Q: The target is an AlpA family transcriptional regulator from Rhodobacterales.

Its sequence is: MSQFTSSEIPEARGKNLMTVREVAGELNVGVSTIWRWAKNGDLPQPIKICGSTRWRRADIETLIAIAAA

The starting minibinder is: SPPVSEPEIKRRAARAAKRARELLRGAREGRVSVAEAERRMRRLIRGMKRLRRAPGLQPKHVQAITIVILAIALLLHQLRSVQ

Predicted complex (target, then binder):
């Protein structure tokens, strides 16, 4: 969100930010593996929103592209 | 030792990712054992973690190296399904 007055609404942002379950599904690993990687500082830095943890889809897609190329 | 330059960081990160992909492919095709491929992938991760600790890195370089470490970790996870 660039400014308060120009709020990007979460419906589209839901596609730009991913929950732990979505990340686990995209990477085809268990949710516990995602939490372990996050705890160890090995995931791209997440965003905290109202006590929830989210990951930028672009970062996850970059990870997949590097692994797949 | 002197700070690692941005082009060198990019070269080392790209090389590590390429080698990890080649190791997985080799294991799938039977050219290298799963155990050997795993040992080599873990070595690549250790080298990338060492690079990440180098003095003078900007946050963007730390993030780029971290993404490559995770890509190699994902490849290592996939390697376990080869056996």
């Amino acid at each position: 969100m660039s400014q308060f007055t120009s709020s990007e609404i979460p419906e589209a942002r839901g596609k730009n930010l991913m929950t732990v379950r979505e990340v686990a599904g995209e990477l085809n690993v268990g949710v516990s593996t995602i939490w372990r990687w996050a705890k160890n500082g090995d995931l791209p830095q997440p965003i905290k929103i109202c006590g929830s943890t989210r990951w930028r889809r672009a970062d996850i897609e970059t990870l997949i592209a590097i692994a797949a190329a | 030792s002197p700070p690692v330059s941005e082009p060198e960081i990019k070269r080392r990160a790209a090389r590590a990712a390429k080698r990890a992909r080649e190791l997985l492919r080799g294991a799938r095709e039977g050219r290298v054992s799963v155990a050997e491929a795993e040992r080599r992938m873990r070595r690549l991760i250790r080298g990338m973690k060492r690079l990440r600790r180098a003095p003078g890195l900007q946050p963007k370089h730390v993030q780029a190296i971290t993404i490559v470490i995770l890509a190699i970790a994902l490849l290592l996870h996939q390697l376990r399904s080869v056996q």

A: Every structure and binding outcome here is a prediction from modeling, not a measurement.

Q: The first step changes the binder's Ala71 to Met. This alanine, in helix 3, rests against the target's Ile66 and Ala67. What happens?

A: The variant underperforms the starting design in silico and has no reliable docked arrangement. Methionine is probably too long for a spot so close to the target's helix. The starting design remains the template.

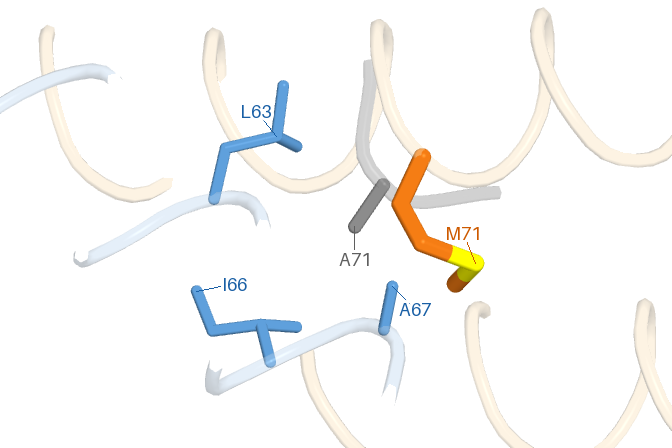
Ala71 to Met near the target's Leu63, Ile66 and Ala67, with the old side chain gray, the new one orange and target residues blue. Throughout, dashed lines are the polar contacts of just the one model drawn; a bond that most other predictions lack is treated as absent in the text.

Q: What about changing the binder's Arg52 to His and Leu75 to Val together? Arg52, in helix 2, grazes the target's Gly41, while Leu75, in helix 3, lies against its Ala67.

A: The pair is computed to be unfavorable and is dropped. The binder's placement becomes uncertain. Both side chains get shorter and may lose their reach, but neither replacement can be blamed individually.

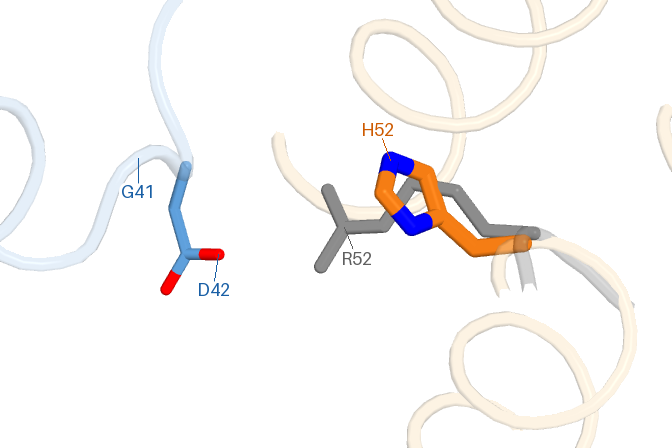
Arg52 to His, laid onto the earlier design's pose, near the target's Gly41 and Asp42.

Q: In the binder's helix 1, Ala17 only brushes the target's Ile66. How does Ala17 to Gln fare?

A: It underperforms in silico, so the alanine stays. No convincing complex emerges, perhaps because a longer, polar side chain fits poorly beside that hydrophobic target residue.

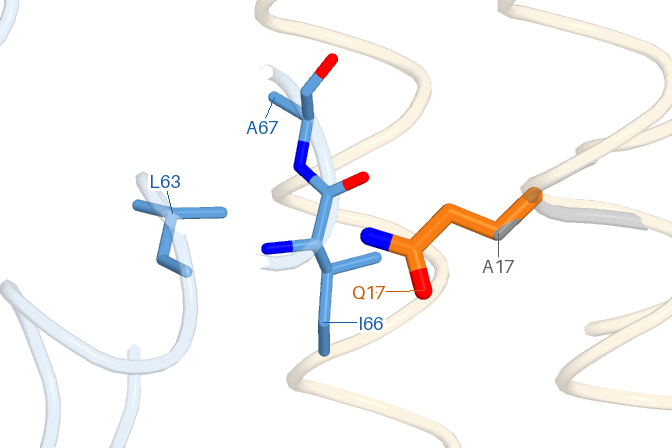
Ala17 to Gln, laid onto the earlier design's pose, near the target's Leu63, Ile66 and Ala67.

Q: And the binder's Leu75 to Ile, on its own, at the contact with the target's Ala67?

A: The computed effect is neutral, and the template keeps leucine. Isoleucine makes the same contact, and the binder's Leu74 now touches that alanine too. The site appears to accept either of these equally sized hydrophobic residues.

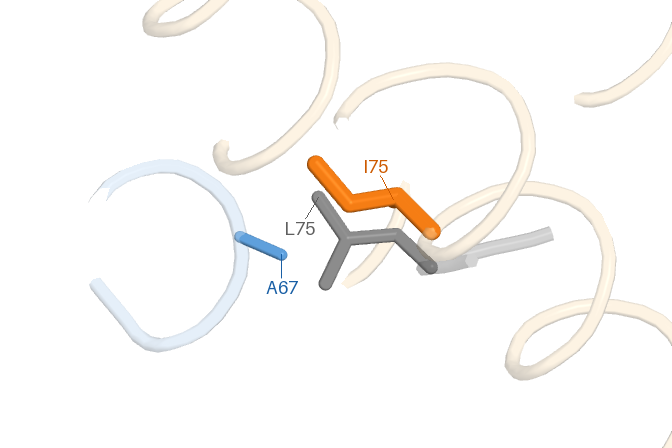
Leu75 to Ile beside the target's Ala67.

Q: The binder's Leu70, in helix 3, sits among the target's Trp37, Asp42, Leu43 and Leu63. What does Leu70 to Met do?

A: It outperforms the template by a wide margin in silico and is carried forward. Methionine keeps those contacts and adds the target's Pro44. A hydrogen bond also appears between its backbone and that of the target's Asp42, though not consistently. The flexible, unbranched side chain may let the helix settle better against this target loop.

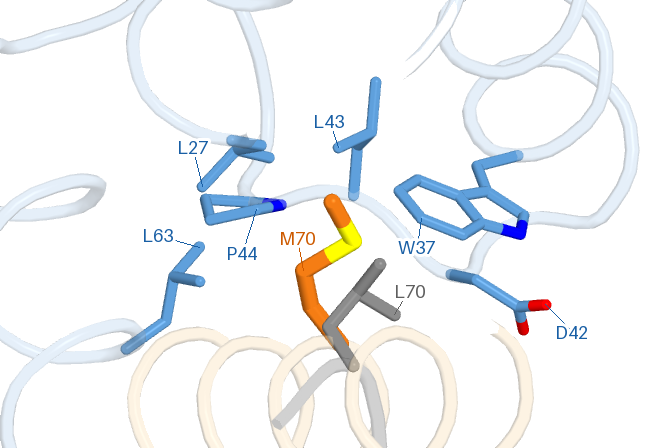
Leu70 to Met among the target's Trp37, Asp42, Leu43, Pro44 and Leu63.

Q: Arg21, in the binder's helix 1, hydrogen-bonds to the backbone of the target's Ile66 and leans on its Ala67 and Ala69. What comes of Arg21 to Lys?

A: This is computed to be strongly unfavorable, and arginine is retained. Lysine hydrogen-bonds to the backbone of the target's Ile66 and Ala68 but loses the packing against both alanines. Positive charge alone seems insufficient: arginine's broad, flat tip can cover the end of the target's helix while also donating hydrogen bonds.

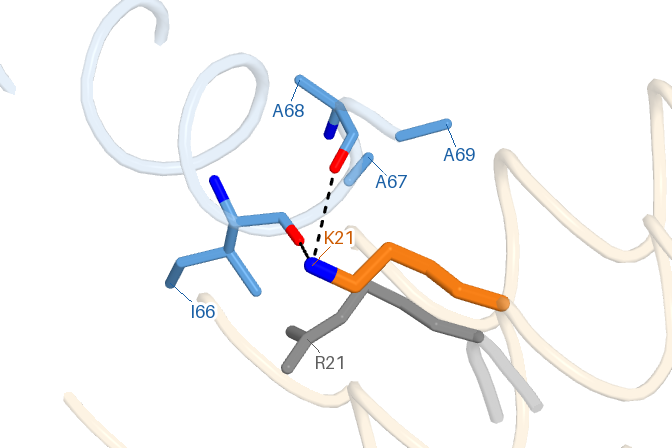
Arg21 to Lys beside the target's Ile66, Ala67, Ala68 and Ala69.

Q: The next step combines Pro7 to Ala and Gln63 to Lys in the binder. Pro7, in helix 1, has no lasting target contact, and Gln63, in helix 3, hydrogen-bonds to the target's Asp59. What is the result?

A: Together they outperform the template in silico, and both are adopted. Lys63 forms a salt bridge with the target's Asp59, although it also approaches the like-charged Arg56 there. Ala7 stays clear of the target. The salt bridge could explain the gain, but so could alanine's greater preference for helices, and this step cannot separate them.

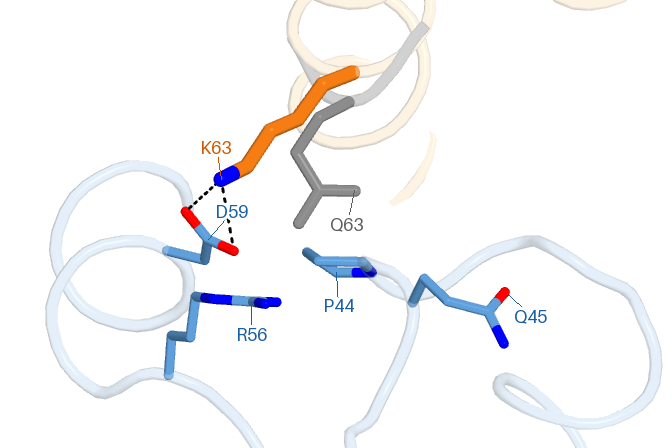
Gln63 to Lys near the target's Pro44, Arg56 and Asp59.

Q: Ala54 lies in a binder loop, without steady contact with the target. Does Ala54 to Ser matter?

A: The variant comes out about level in silico and is not kept. Serine makes no regular contact either, so its hydroxyl presumably adds nothing to the interface.

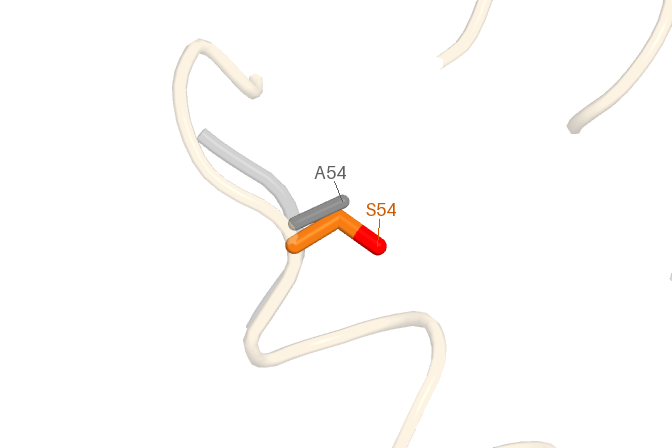
Ala54 to Ser, with no target residue close enough to be drawn.

Q: How about Ala13 to Met in the binder's helix 1, where the alanine also has no persistent target contact?

A: It is computed to be neutral, leaving the template unchanged. Even the longer methionine finds no steady partner, which suggests that added hydrophobic surface is wasted here.

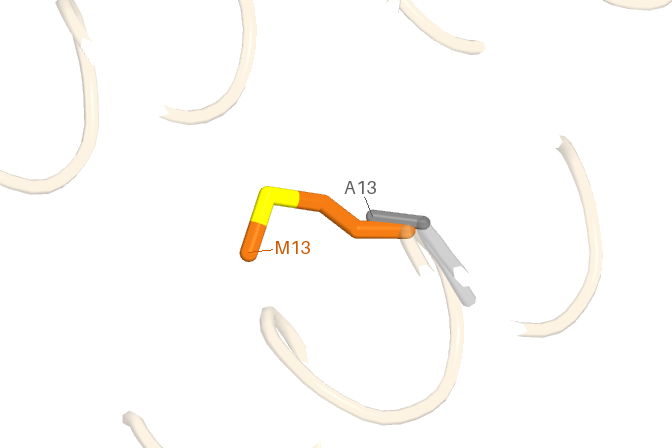
Ala13 to Met, with no target residue near enough to show.

Q: The binder's Ile67, in helix 3, nestles against the target's Pro44, Asp59, Thr62 and Leu63. What follows from Ile67 to Tyr?

A: Tyrosine underperforms in silico and is set aside. It hydrogen-bonds to the target's Asp59 and reaches its Ile66, but loses its Leu63. The binder's Lys63 also moves away from the target's Arg56. Snug aliphatic packing against the target's leucine is probably worth more than these gains.

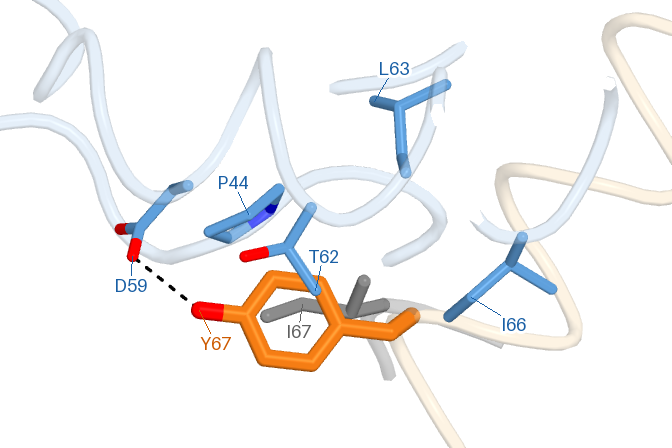
Ile67 to Tyr among the target's Pro44, Asp59, Thr62, Leu63 and Ile66.

Q: Back at the binder's Arg21, which meets the target's Ile66, Ala67 and Ala69, what does Arg21 to Met give?

A: It underperforms badly in silico, with no dependable binding geometry, so arginine stays. Methionine offers packing but cannot donate side-chain hydrogen bonds, whereas lysine bonds but loses the packing. The position seems to need both.

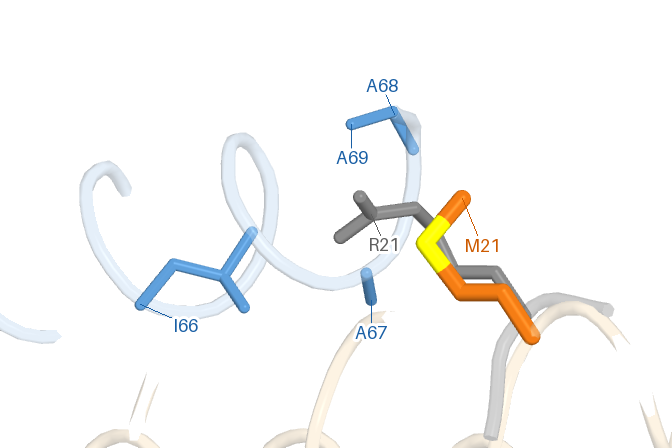
Arg21 to Met near the target's Ile66, Ala67, Ala68 and Ala69.

Q: Leu74, in the binder's helix 3, presses on the target's Leu27. How does Leu74 to Ile compare?

A: The replacement is computed to be highly unfavorable and is discarded. Isoleucine touches the target's Leu27, Trp37 and Leu63, yet the binder's Ile69 loses the target's Asp42, and its Met70 loses Pro44. Branching next to the backbone may shift the helix away from that loop, so extra local contacts need not mean a better fit.

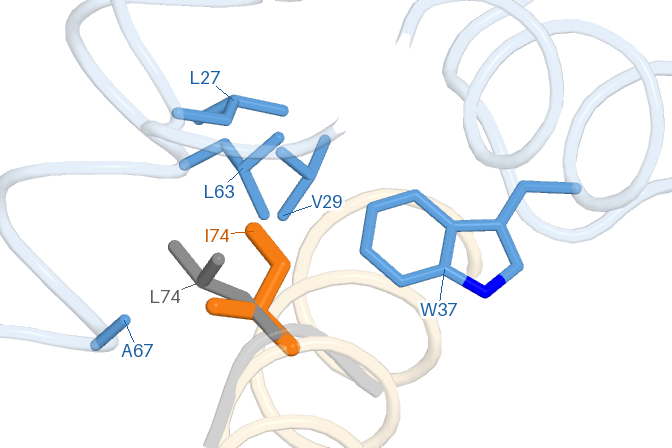
Leu74 to Ile near the target's Leu27, Trp37 and Leu63.

Q: The binder's Met70 contacts the target's Trp37, Asp42, Leu43, Pro44 and Leu63. What happens with Met70 to Trp?

A: Tryptophan greatly outperforms methionine in silico and enters the template. It lies against the target's Val23, Leu27, Trp37, Leu43, Pro44, Ile60 and Leu63, and its backbone hydrogen-bonds to that of Asp42. The binder's Lys49 gains a hydrogen bond to the target's Asn40 backbone, its Thr66 meets Pro44 and its Leu74 meets Trp37, while its Ala71 loses the target's Ala67. Both filling the hydrophobic pocket and seating the helix against the loop may contribute.

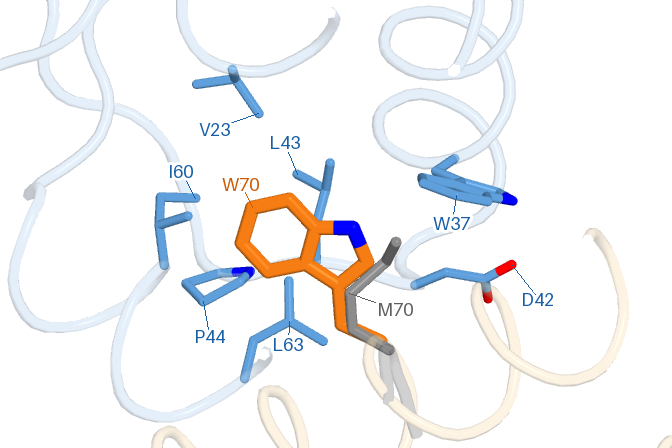
Met70 to Trp among the target's Val23, Trp37, Asp42, Leu43, Pro44, Ile60 and Leu63.

Q: With the binder's Leu74 now touching the target's Leu27 and Trp37, what about Leu74 to Glu?

A: It is computed to be very unfavorable, and leucine remains. The binder no longer docks in a trustworthy way. Burying a carboxylate against hydrophobic residues is likely costly, and the isoleucine result suggests that shape matters here as well.

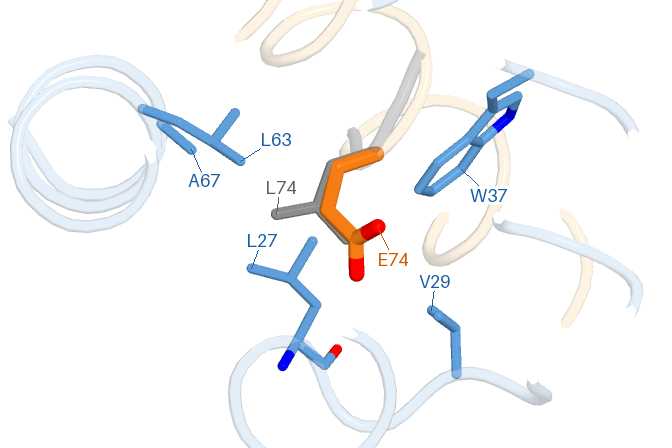
Leu74 to Glu, laid onto the earlier design's pose, near the target's Leu27, Val29 and Trp37.

Q: The binder's Trp70 fills the pocket around the target's Trp37, Leu43 and Leu63 and makes the backbone bond to Asp42. How does Trp70 to Ile do?

A: In silico it underperforms severely and is not adopted. Isoleucine touches only the target's Asp42, Leu43 and Leu63, and the backbone bond disappears. The binder's Ala71 regains the target's Ala67, but its Lys49, Thr66 and Ile67 lose their contacts with the target's Asn40, Pro44 and Asp59, respectively. This branched side chain may hold the helix off the loop.

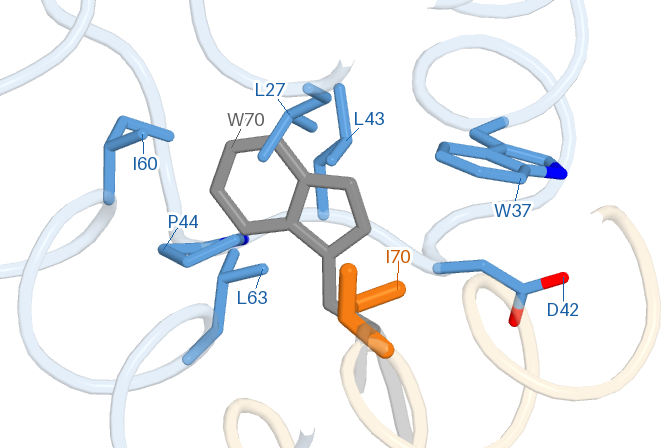
Trp70 to Ile near the target's Trp37, Asp42, Leu43 and Leu63.

Q: The binder's Ala71 currently rests on the target's Ile66. What is the effect of Ala71 to His?

A: Histidine is computed to be sharply unfavorable and gives no credible docked structure, so the template holds. Together with the methionine result, this points to a space with room only for a small side chain.

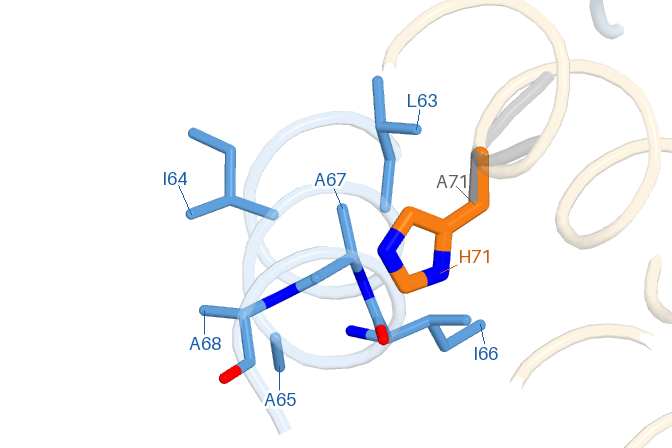
Ala71 to His, laid onto the earlier design's pose, near the target's Leu63, Ile66 and Ala67.

Q: Ile69, in the binder's helix 3, lies against the target's Asp42. What does Ile69 to Arg bring?

A: It underperforms heavily in silico, and isoleucine is kept. Arginine still touches the target's Asp42, forms a salt bridge with it and hydrogen-bonds to the Gly41 backbone. However, the binder's Trp70 loses its backbone bond to Asp42, and its Lys49 loses the bond to Asn40. The new interactions apparently displace more valuable ones on the same target loop.

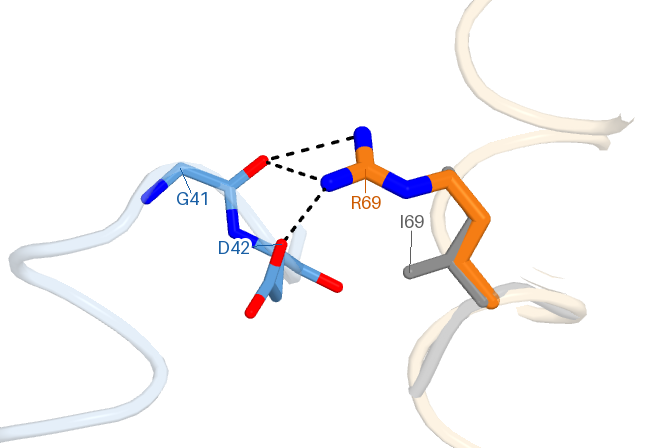
Ile69 to Arg beside the target's Gly41 and Asp42.

Q: The binder's Trp70 reaches as far as the target's Val23 and Ile60, with its backbone bonded to Asp42. What happens with Trp70 to Gly?

A: Glycine outperforms tryptophan in silico and joins the template. The side-chain packing vanishes, but the backbone bond to the target's Asp42 survives. The binder's Ala71 gains the target's Leu63 and Ala67, and its Lys63 now lies against Asp59. The helix may simply sit closer. The backbone bond appears with glycine, tryptophan and sometimes methionine, but not with leucine or isoleucine, so it may matter more than bulk. The contacts do not fully explain why glycine comes out ahead.

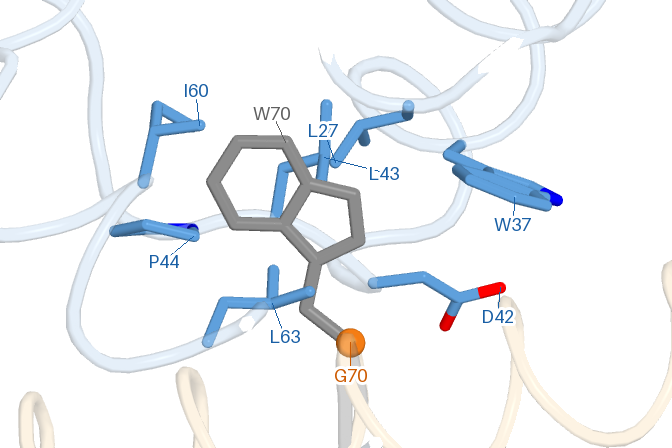
Trp70 to Gly near the target's Trp37, Asp42, Leu43, Pro44 and Leu63.

Q: Which design is best overall?

A: The one that differs from the start by Pro7 to Ala, Gln63 to Lys and Leu70 to Gly. It far outperforms the starting design in silico, and its interface is predicted with confidence.

Its sequence is: SPPVSEAEIKRRAARAAKRARELLRGAREGRVSVAEAERRMRRLIRGMKRLRRAPGLQPKHVKAITIVIGAIALLLHQLRSVQ

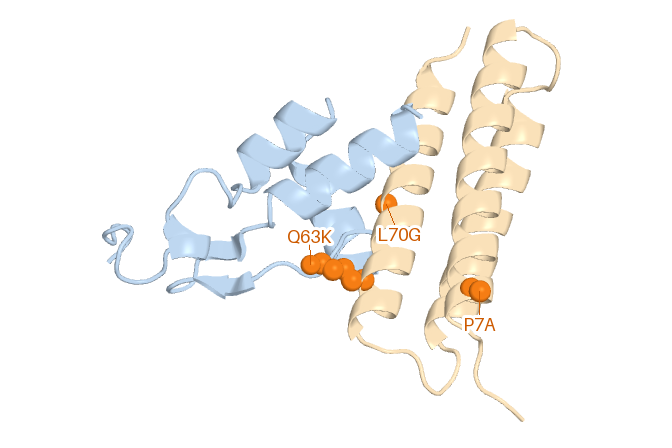
The whole final complex, with the target pale blue, the binder pale orange and the side chains that differ from the start shown as orange spheres.

Q: What does this target want from a binder?

A: The predictions favor a helix 3 seated closely on the target's hydrophobic face, with the backbone of binder position 70 hydrogen-bonded to the target's Asp42. Glycine does best there, followed by tryptophan. Around it, the binder does well with Ile67 against the target's Pro44 and Leu63, Ile69 against Asp42, a small Ala71 against the target's helix, and Leu74 against Leu27 and Trp37. Binder position 75 takes leucine or isoleucine.

At the edges, the predictions favor the binder's Arg21, which both covers and hydrogen-bonds to the end of the target's last helix, and a small residue at binder position 17. The binder's Lys63 suits the target's Asp59, though its benefit is seen only alongside Ala7.

They argue against bulk at binder position 71, isoleucine at 70 or 74, negative charge at 74, and lysine or methionine at 21. They also discourage new polar contacts, like those of Tyr67 or Arg69 in the binder, that come at the cost of existing packing or backbone hydrogen bonds.